User: The target is the HicB-like antitoxin of toxin-antitoxin system domain-containing protein from Lactobacillaceae.

Target sequence: MSKTKIVVYPAVFIQDIETQTFTIIFPDIPSAISQADTLGDALVNAEEVLGLMLYDEAALPTPSSAEKVQQAYPHDRVQLVAVDLIKAAKTVTKPLVKKNTTIPADLAREASERGINFSAVLTQALKRELEKA

Starting nanobody, numbered sequentially along the chain: QLQLQESGPGLVKPSETLSLTCTVSGGSVLSKHAAWGWIRQPPGKGLEWIGHILHIRRTIYNPSLENRVTISVDTSKNQFSLKLSSVTAADTAVYYCARRDYSKKGFDHRGQGTLVTVSS

Computed backbone of the complex, before any changes:
């Protein structure tokens, strides 16, 4: 079984009346702030920032109850957000490695003349190949 | 280039209010992608987060300080400020103003810092 470390914290989703965009805060983790244009993106971004702020923390803050947080923010949406800190650590700390490779010289020259980013193209191609399995 | 500069008195008497201003240049305190905050470092100790104000004008404070701290924004001067009431010698520290870009971990810009000493 893969190792996981799931943590859950209440998040406050504050909608700006003028722009209809969302600001996400975590009362227990003041550094965890995010923004999104839609509620769906806000939920995704909430998980991402929670993982970003906590993945390397030795001592985790004690989560407040969603009910207590809702009482403090009566006009905002309050919702529990979960993140797997093991998964977040892998995502945040994905190292880049140098891989030397050889490609045909005419292809390399043409790609360089067009300003193609070799690393970006290689990364996308590898992702596609790995999904085939 | 974004720059932050702290200003305010370097000496404050016990029980009075510490008041600092941060002037922002090369960026806007109204940016919807960042929060603006204050951190401090007491002599011989680590950095302590005081609080920050979000672009939506809401504040988040360190719970240990929240009953004594106020952070506000002056959009006409592109400044934000800190007031810390009822100070004691324990509030002696180097105070930094800082920006927190929402996409990054931690504060991504801060000023040079200003020493505030609380003494009779």
């Amino acid at each position: 079984m893969s190792k996981t470390k799931i943590v859950v914290y209440p998040a406050v989703f504050i909608q700006d009346i003028e722009t209809q965009t969302f600001t996400i805060i975590f009362p227990d983790i003041p550094s965890a702030i995010s923004q999104a244009d839609t509620l769906g993106d806000a939920l995704v971004n909430a998980e991402e920032v929670l993982g970003l702020m906590l993945y390397d923390e030795a001592a985790l803050p004690t989560p407040s109850s969603a009910e207590k947080v809702q009482q403090a923010y009566p006009h905002d949406r309050v919702q529990l957000v979960a993140v797997d800190l093991i998964k977040a650590a892998k995502t945040v700390t994905k190292p880049l490695v140098k891989k030397n490779t050889t490609i045909p010289a005419d292809l390399a020259r043409e790609a360089s003349e067009r300003g193609i980013n070799f690393s970006a193209v290689l990364t996308q191609a590898l992702k596609r190949e790995l999904e085939k399995a | 280039q974004l720059q932050l500069q702290e200003s305010g008195p370097g000496l404050v008497k016990p029980s009075e209010t510490l008041s600092l201003t941060c002037t922002v240049s090369g960026g806007s305190v109204l940016s919807k992608h960042a929060a603006w905050g204050w951190i401090r470092q007491p002599p011989g100790k680590g950095l302590e987060w005081i609080g920050h104000i979000l672009h939506i004008r809401r504040t988040i404070y360190n719970p240990s300080l929240e009953n004594r701290v106020t952070i506000s924004v002056d959009t006409s001067k592109n400044q934000f400020s800190l007031k810390l009431s009822s100070v004691t010698a324990a509030d002696t520290a180097v105070y930094y103003c800082a920006r927190r870009d929402y996409s990054k971990k931690g504060f991504d810009h801060r000023g040079q810092g200003t020493l505030v000493t609380v003494s009779s």

Expert: All structures and binding effects described here are computed by a prediction model, not measured in a laboratory.

User: What does I to K at position 56, in the binder's CDR2, do?

Expert: It is predicted to weaken binding. The binder's I56 rests against the target's I14 and T23, whereas the lysine variant cannot be placed reliably, so its contacts are unknown. A charged side chain may be a poor match for this largely nonpolar spot. Isoleucine stays.

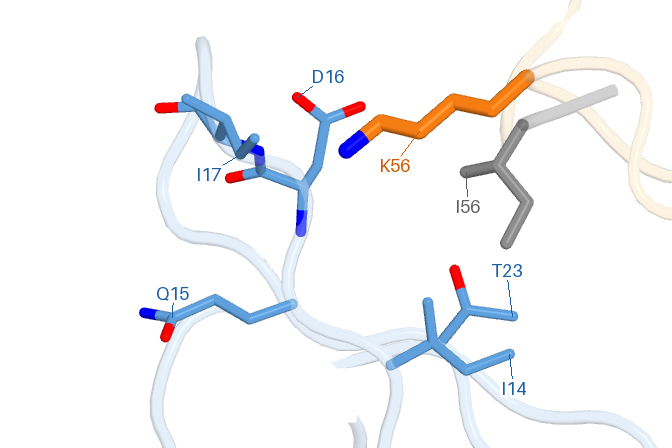
I to K at position 56, with the variant laid onto the earlier pose, showing the old side chain in gray, the new one in orange and target residues including I14, D16 and T23 in blue. Here and below, any dashes link polar atoms that lie close in one sampled model; the text follows the consensus of the predictions, so the two can differ.

User: And S to G at position 103, in CDR3?

Expert: That brings a large predicted gain. Serine only grazes the target's L52, while glycine forms a backbone-to-backbone hydrogen bond with I33, in a target strand. Nearby, the binder's K105 gains a hydrogen bond to the backbone of target L52, and its R100 trades a hydrogen bond to the backbone of target S31 for packing on that residue. Glycine may help the loop settle against the strand in a way serine does not. This becomes the best design so far.

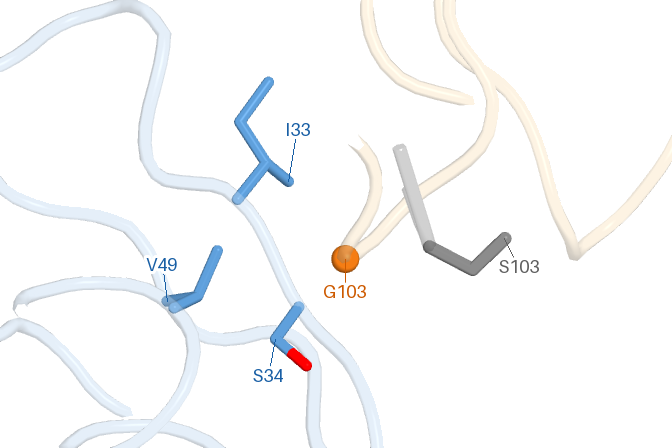
S to G at position 103, with target residues I33, S34 and V49.

User: On that design, what about I to V at position 56?

Expert: The mutation is predicted to be neutral. The shorter valine leaves the target's I14 and T23 and lies against D16, and the binder's H52 and I60 lose their contacts with target P30. A similar branched, nonpolar side chain seems acceptable despite these shifts, but I56 is kept.

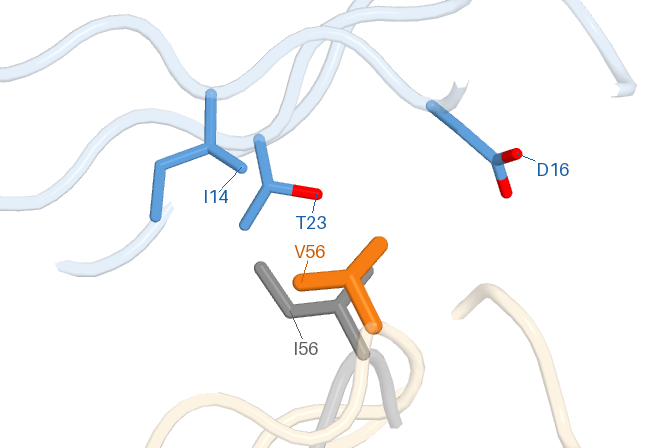
I to V at position 56, with target residues I14, D16 and T23.

User: How does D to L at position 101, in CDR3, fare?

Expert: It is predicted to strengthen binding. Neither residue makes a lasting contact with the target, so direct contacts do not explain the gain. The binder's K105 does pick up packing against target M53, which suggests that replacing the acidic side chain may alter how the loop sits. L101 is carried forward.

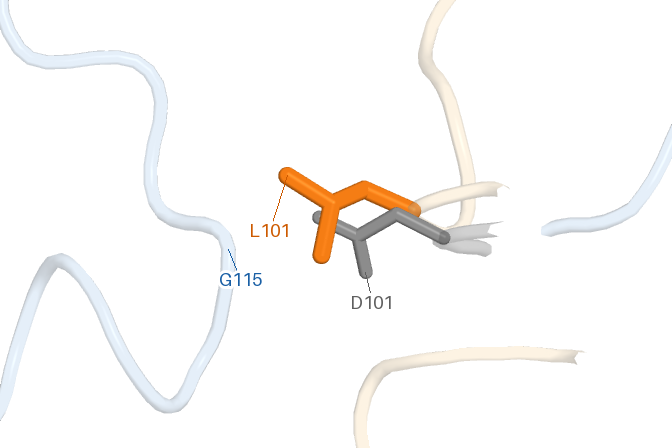
D to L at position 101, with target residue G115.

User: What about two binder mutations together, S to H at position 31 in CDR1 and R to Q at position 100 in CDR3?

Expert: The pair is favored by the calculation. Binder position 31 has no persistent target contact before or after. At position 100, arginine packs against the target's S31, while glutamine hydrogen-bonds to that residue's backbone, a job well suited to an amide. Meanwhile, the binder's K105 loses its hydrogen bond to target L52. Neither mutation can be credited alone, and both enter the best design so far.

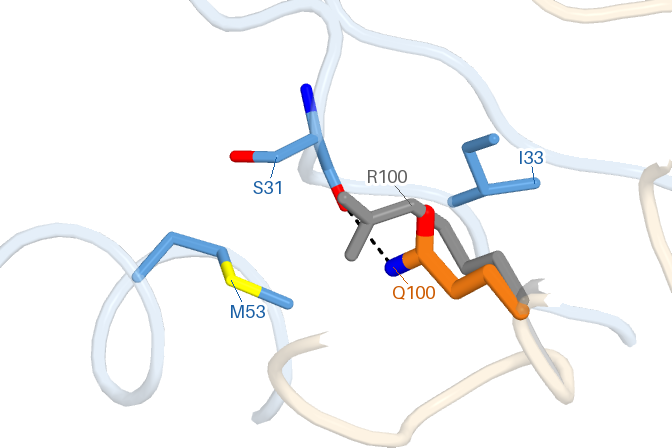
R to Q at position 100, with the old binder laid onto the new pose, beside target residues S31, I33 and M53.

User: And H to D at position 31 with K to Y at position 104?

Expert: Together they give a predicted loss. Binder position 31 still has no stable partner, and at position 104, in CDR3, lysine and tyrosine alike only brush the target's L52 and M53. The contacts offer no explanation, and neither mutation is kept.

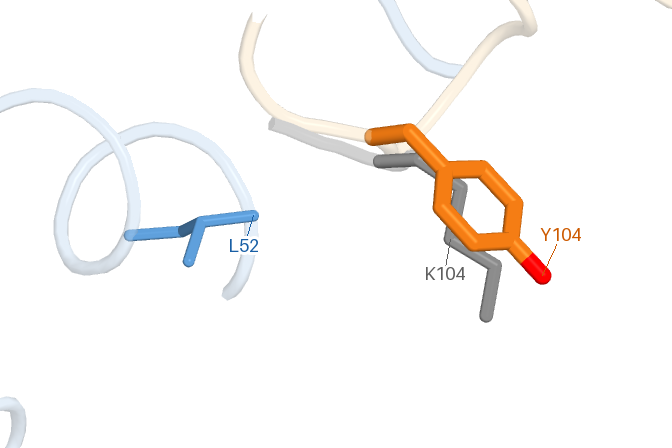
K to Y at position 104, with target residue L52.

User: What happens with W to L at position 36, in CDR1?

Expert: Predicted binding is essentially unchanged. Neither tryptophan nor leucine engages the target consistently, which may be why the smaller side chain makes so little difference. The binder keeps W36.

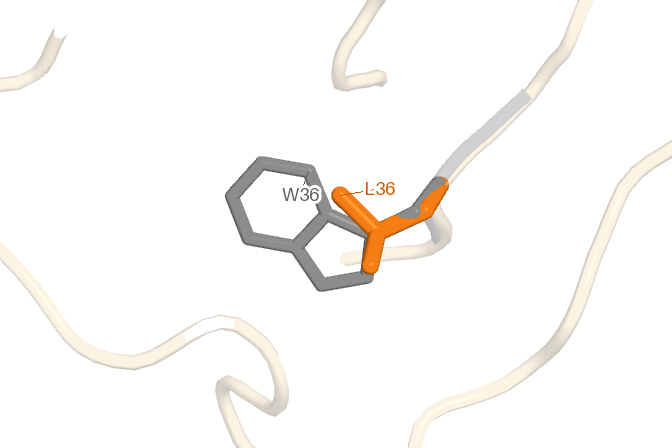
W to L at position 36, with no target residue near enough to draw.

User: What about Y to F at position 102, in CDR3?

Expert: This is predicted to diminish binding sharply. The binder's Y102 lies across the target's T23, I33, S34 and Q35, all in strands. Phenylalanine keeps the contacts from I33 to Q35 but no longer reaches T23. Since only the hydroxyl is removed, its reach or polarity seems important, although no hydrogen bond from it is identified. Tyrosine stays.

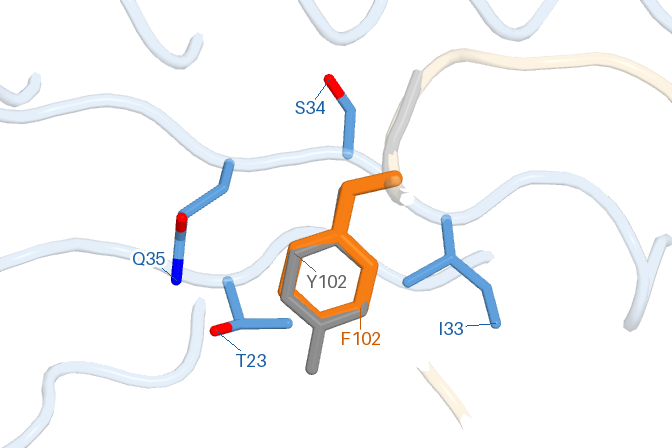
Y to F at position 102, with target residues T23, I33, S34 and Q35.

User: And G to V at position 103?

Expert: Valine is disfavored by the calculation. It preserves the backbone hydrogen bond with target I33 and adds packing on S34, but other binder residues lose contacts: H52 with the target's I33, Y102 with S34, and K105 with L52. A side chain that branches so close to the backbone may push its neighbors out of place. Glycine is retained.

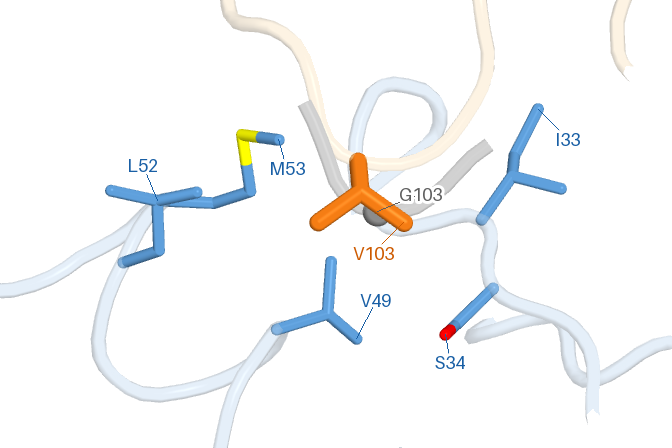
G to V at position 103, with target residues I33, S34, V49, L52 and M53.

User: How about A to Y at position 35, in the binder's CDR1?

Expert: It is predicted to be deleterious. Alanine hardly reaches the target's I33, and tyrosine packs against it. However, the binder's H52 loses its own contact with I33, and Q100 loses its hydrogen bond to the backbone of target S31. The ring probably crowds an already occupied site, and A35 is kept.

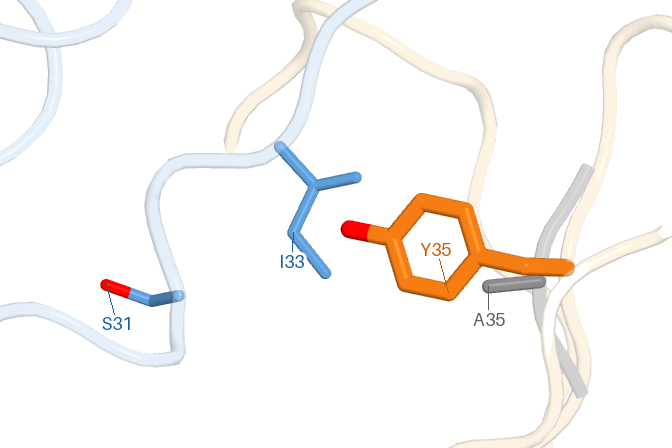
A to Y at position 35, with the old binder laid onto the new pose, beside target residues S31 and I33.

User: What does G to K at position 103 do?

Expert: The calculation finds it about neutral. Lysine keeps the backbone hydrogen bond with target I33 and adds packing on S34 and Q35. That may offset what the binder loses: H52 against target I33, Y102 against S34, and the Q100 hydrogen bond to S31. Size alone therefore cannot explain this position, and lysine's flexible, unbranched chain may fit where valine's does not. The best design so far keeps glycine.

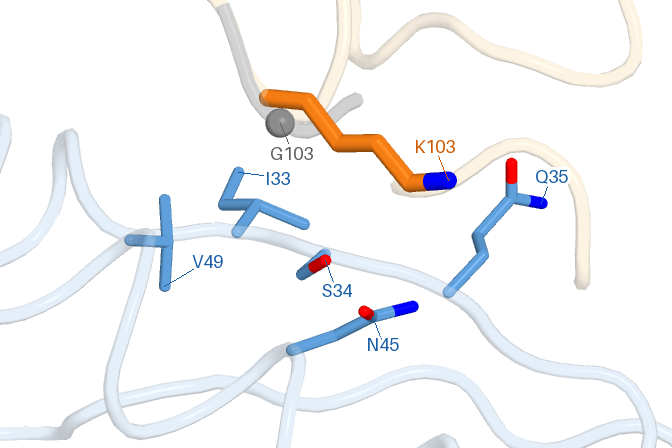
G to K at position 103, with target residues including I33, S34 and Q35.

User: And K to R at position 105, in CDR3?

Expert: There is no clear predicted gain or loss. Lysine lays its hydrocarbon stem against the target's helical residues L52 and M53 and forms a salt bridge with D56. Arginine does the same, adding a salt bridge to E57 and a hydrogen bond to the L52 backbone. Either long, positive side chain appears sufficient, with no evident benefit from the extra polar contacts. K105 stays.

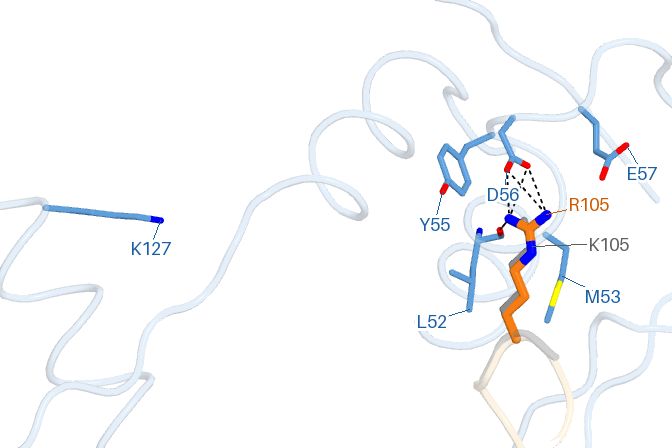
K to R at position 105, with target residues including L52, M53, D56 and E57.

User: What about Y to E at position 102?

Expert: The predicted loss is large. With tyrosine's packing on target T23, I33, S34 and Q35 removed, the model finds no dependable arrangement for the complex. A flexible, negative side chain is probably a poor substitute for a ring that covers the nonpolar I33. The variant is set aside.

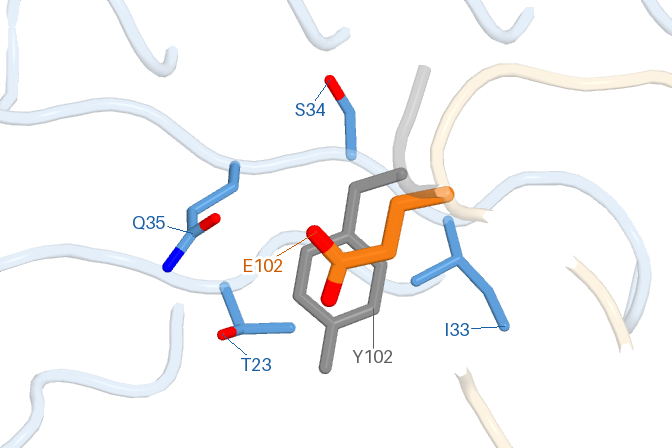
Y to E at position 102, with target residues T23, I33, S34 and Q35.

User: How do I to L at position 56 and K to V at position 105 fare together?

Expert: They are predicted to weaken binding greatly. Binder position 56 shifts from the target's I14 to D16. Valine at 105 still touches target L52 and M53 but cannot form the salt bridge with D56. Losing that charge pair is a plausible cause, though the leucine may also contribute. Neither mutation is carried forward.

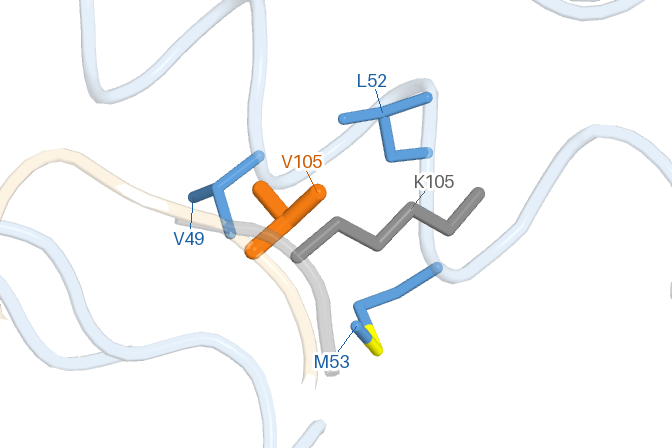
K to V at position 105, with the old binder laid onto the new pose, beside target residues V49, L52 and M53.

User: And H to D at position 31 by itself?

Expert: Alone, it is predicted to be neutral. Neither residue holds a contact with the target, and the binder keeps H31. This suggests that the earlier paired loss comes from K to Y at position 104, either on its own or in combination with the aspartate.

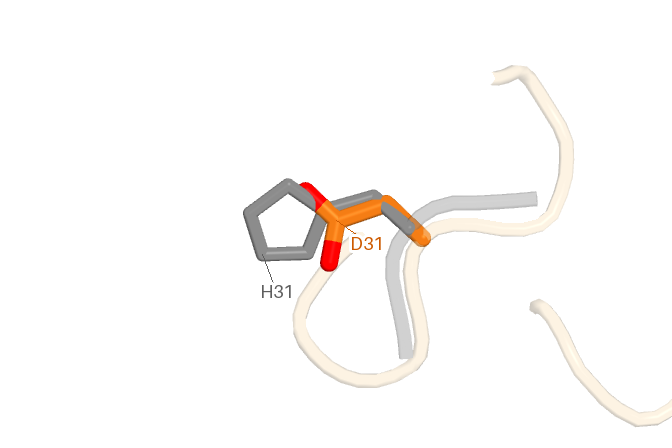
H to D at position 31, with no target residue near enough to draw.

User: What about I to R at position 56 with G to A at position 103?

Expert: The calculation strongly disfavors this variant. Arginine gives up isoleucine's packing on target I14 and forms salt bridges with D16 and E18, while alanine preserves the backbone hydrogen bond with target I33. The binder's K32 also loses its backbone hydrogen bond to target Q35. The result echoes the loss with lysine at 56, hinting that positive charge suits that position poorly even when it finds partners, but alanine's share cannot be separated. Both mutations are dropped.

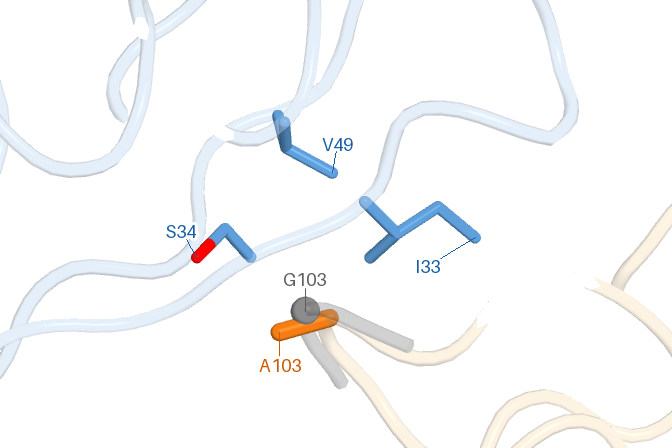
G to A at position 103, with target residues I33, S34 and V49.

User: And Y to S at position 102?

Expert: It is predicted to be highly deleterious. Serine still touches the target's I33, S34 and Q35, and even hydrogen-bonds to Q35, but loses tyrosine's contact with T23. Taken with phenylalanine and glutamate, this suggests that the site needs the ring and hydroxyl together. Y102 stays.

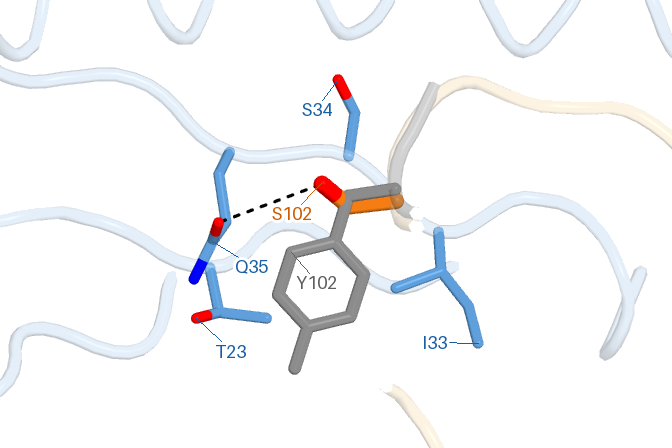
Y to S at position 102, with target residues T23, I33, S34 and Q35.

User: Which design comes out best overall?

Expert: It is the one combining S to H at position 31, R to Q at position 100, D to L at position 101 and S to G at position 103. Together these are predicted to boost binding greatly over the start, and the interface is modelled with confidence.

Its sequence: QLQLQESGPGLVKPSETLSLTCTVSGGSVLHKHAAWGWIRQPPGKGLEWIGHILHIRRTIYNPSLENRVTISVDTSKNQFSLKLSSVTAADTAVYYCARQLYGKKGFDHRGQGTLVTVSS

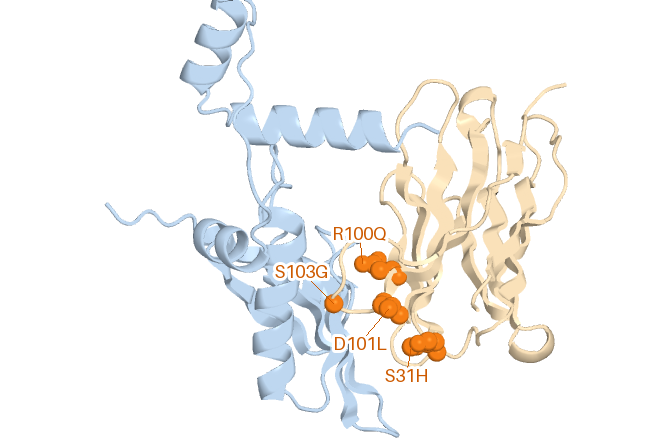
The whole final complex, with the target in pale blue, the binder in pale orange and side chains that differ from the start as orange spheres.

User: What does this target want from a binder?

Expert: The predictions favor a CDR3 that lies along the target's strand from I33 to Q35 and reaches the helix bearing L52 and M53. The clearest preference is for tyrosine at binder position 102, spanning that strand and target T23. Position 103 pairs its backbone with target I33, with glycine favored and lysine tolerated. Position 105 suits lysine or arginine, which can both pack on the helix and pair with target D56. Leucine is preferred to aspartate at 101, apparently indirectly, and Q100, which bonds to the backbone of target S31, is favored in company with the binder's H31.

In CDR2, the predictions favor isoleucine or valine at 56. Around it, the binder's H52, L54 and I60 cover target I33, R58 pairs with target D76, and framework W49 rests on target P30. From CDR1, K32 and H33 join CDR2's H55 in hydrogen-bonding to target Q35. No variant tests these supporting positions.

The calculation argues against replacing Y102 and against lysine at 56, valine at 103 or tyrosine at 35. Less certainly, since the evidence comes from paired mutations, it disfavors tyrosine at 104, arginine at 56 and removing the charge at 105. Added contacts alone do not assure a predicted gain, especially when they displace those already made around the target's I33.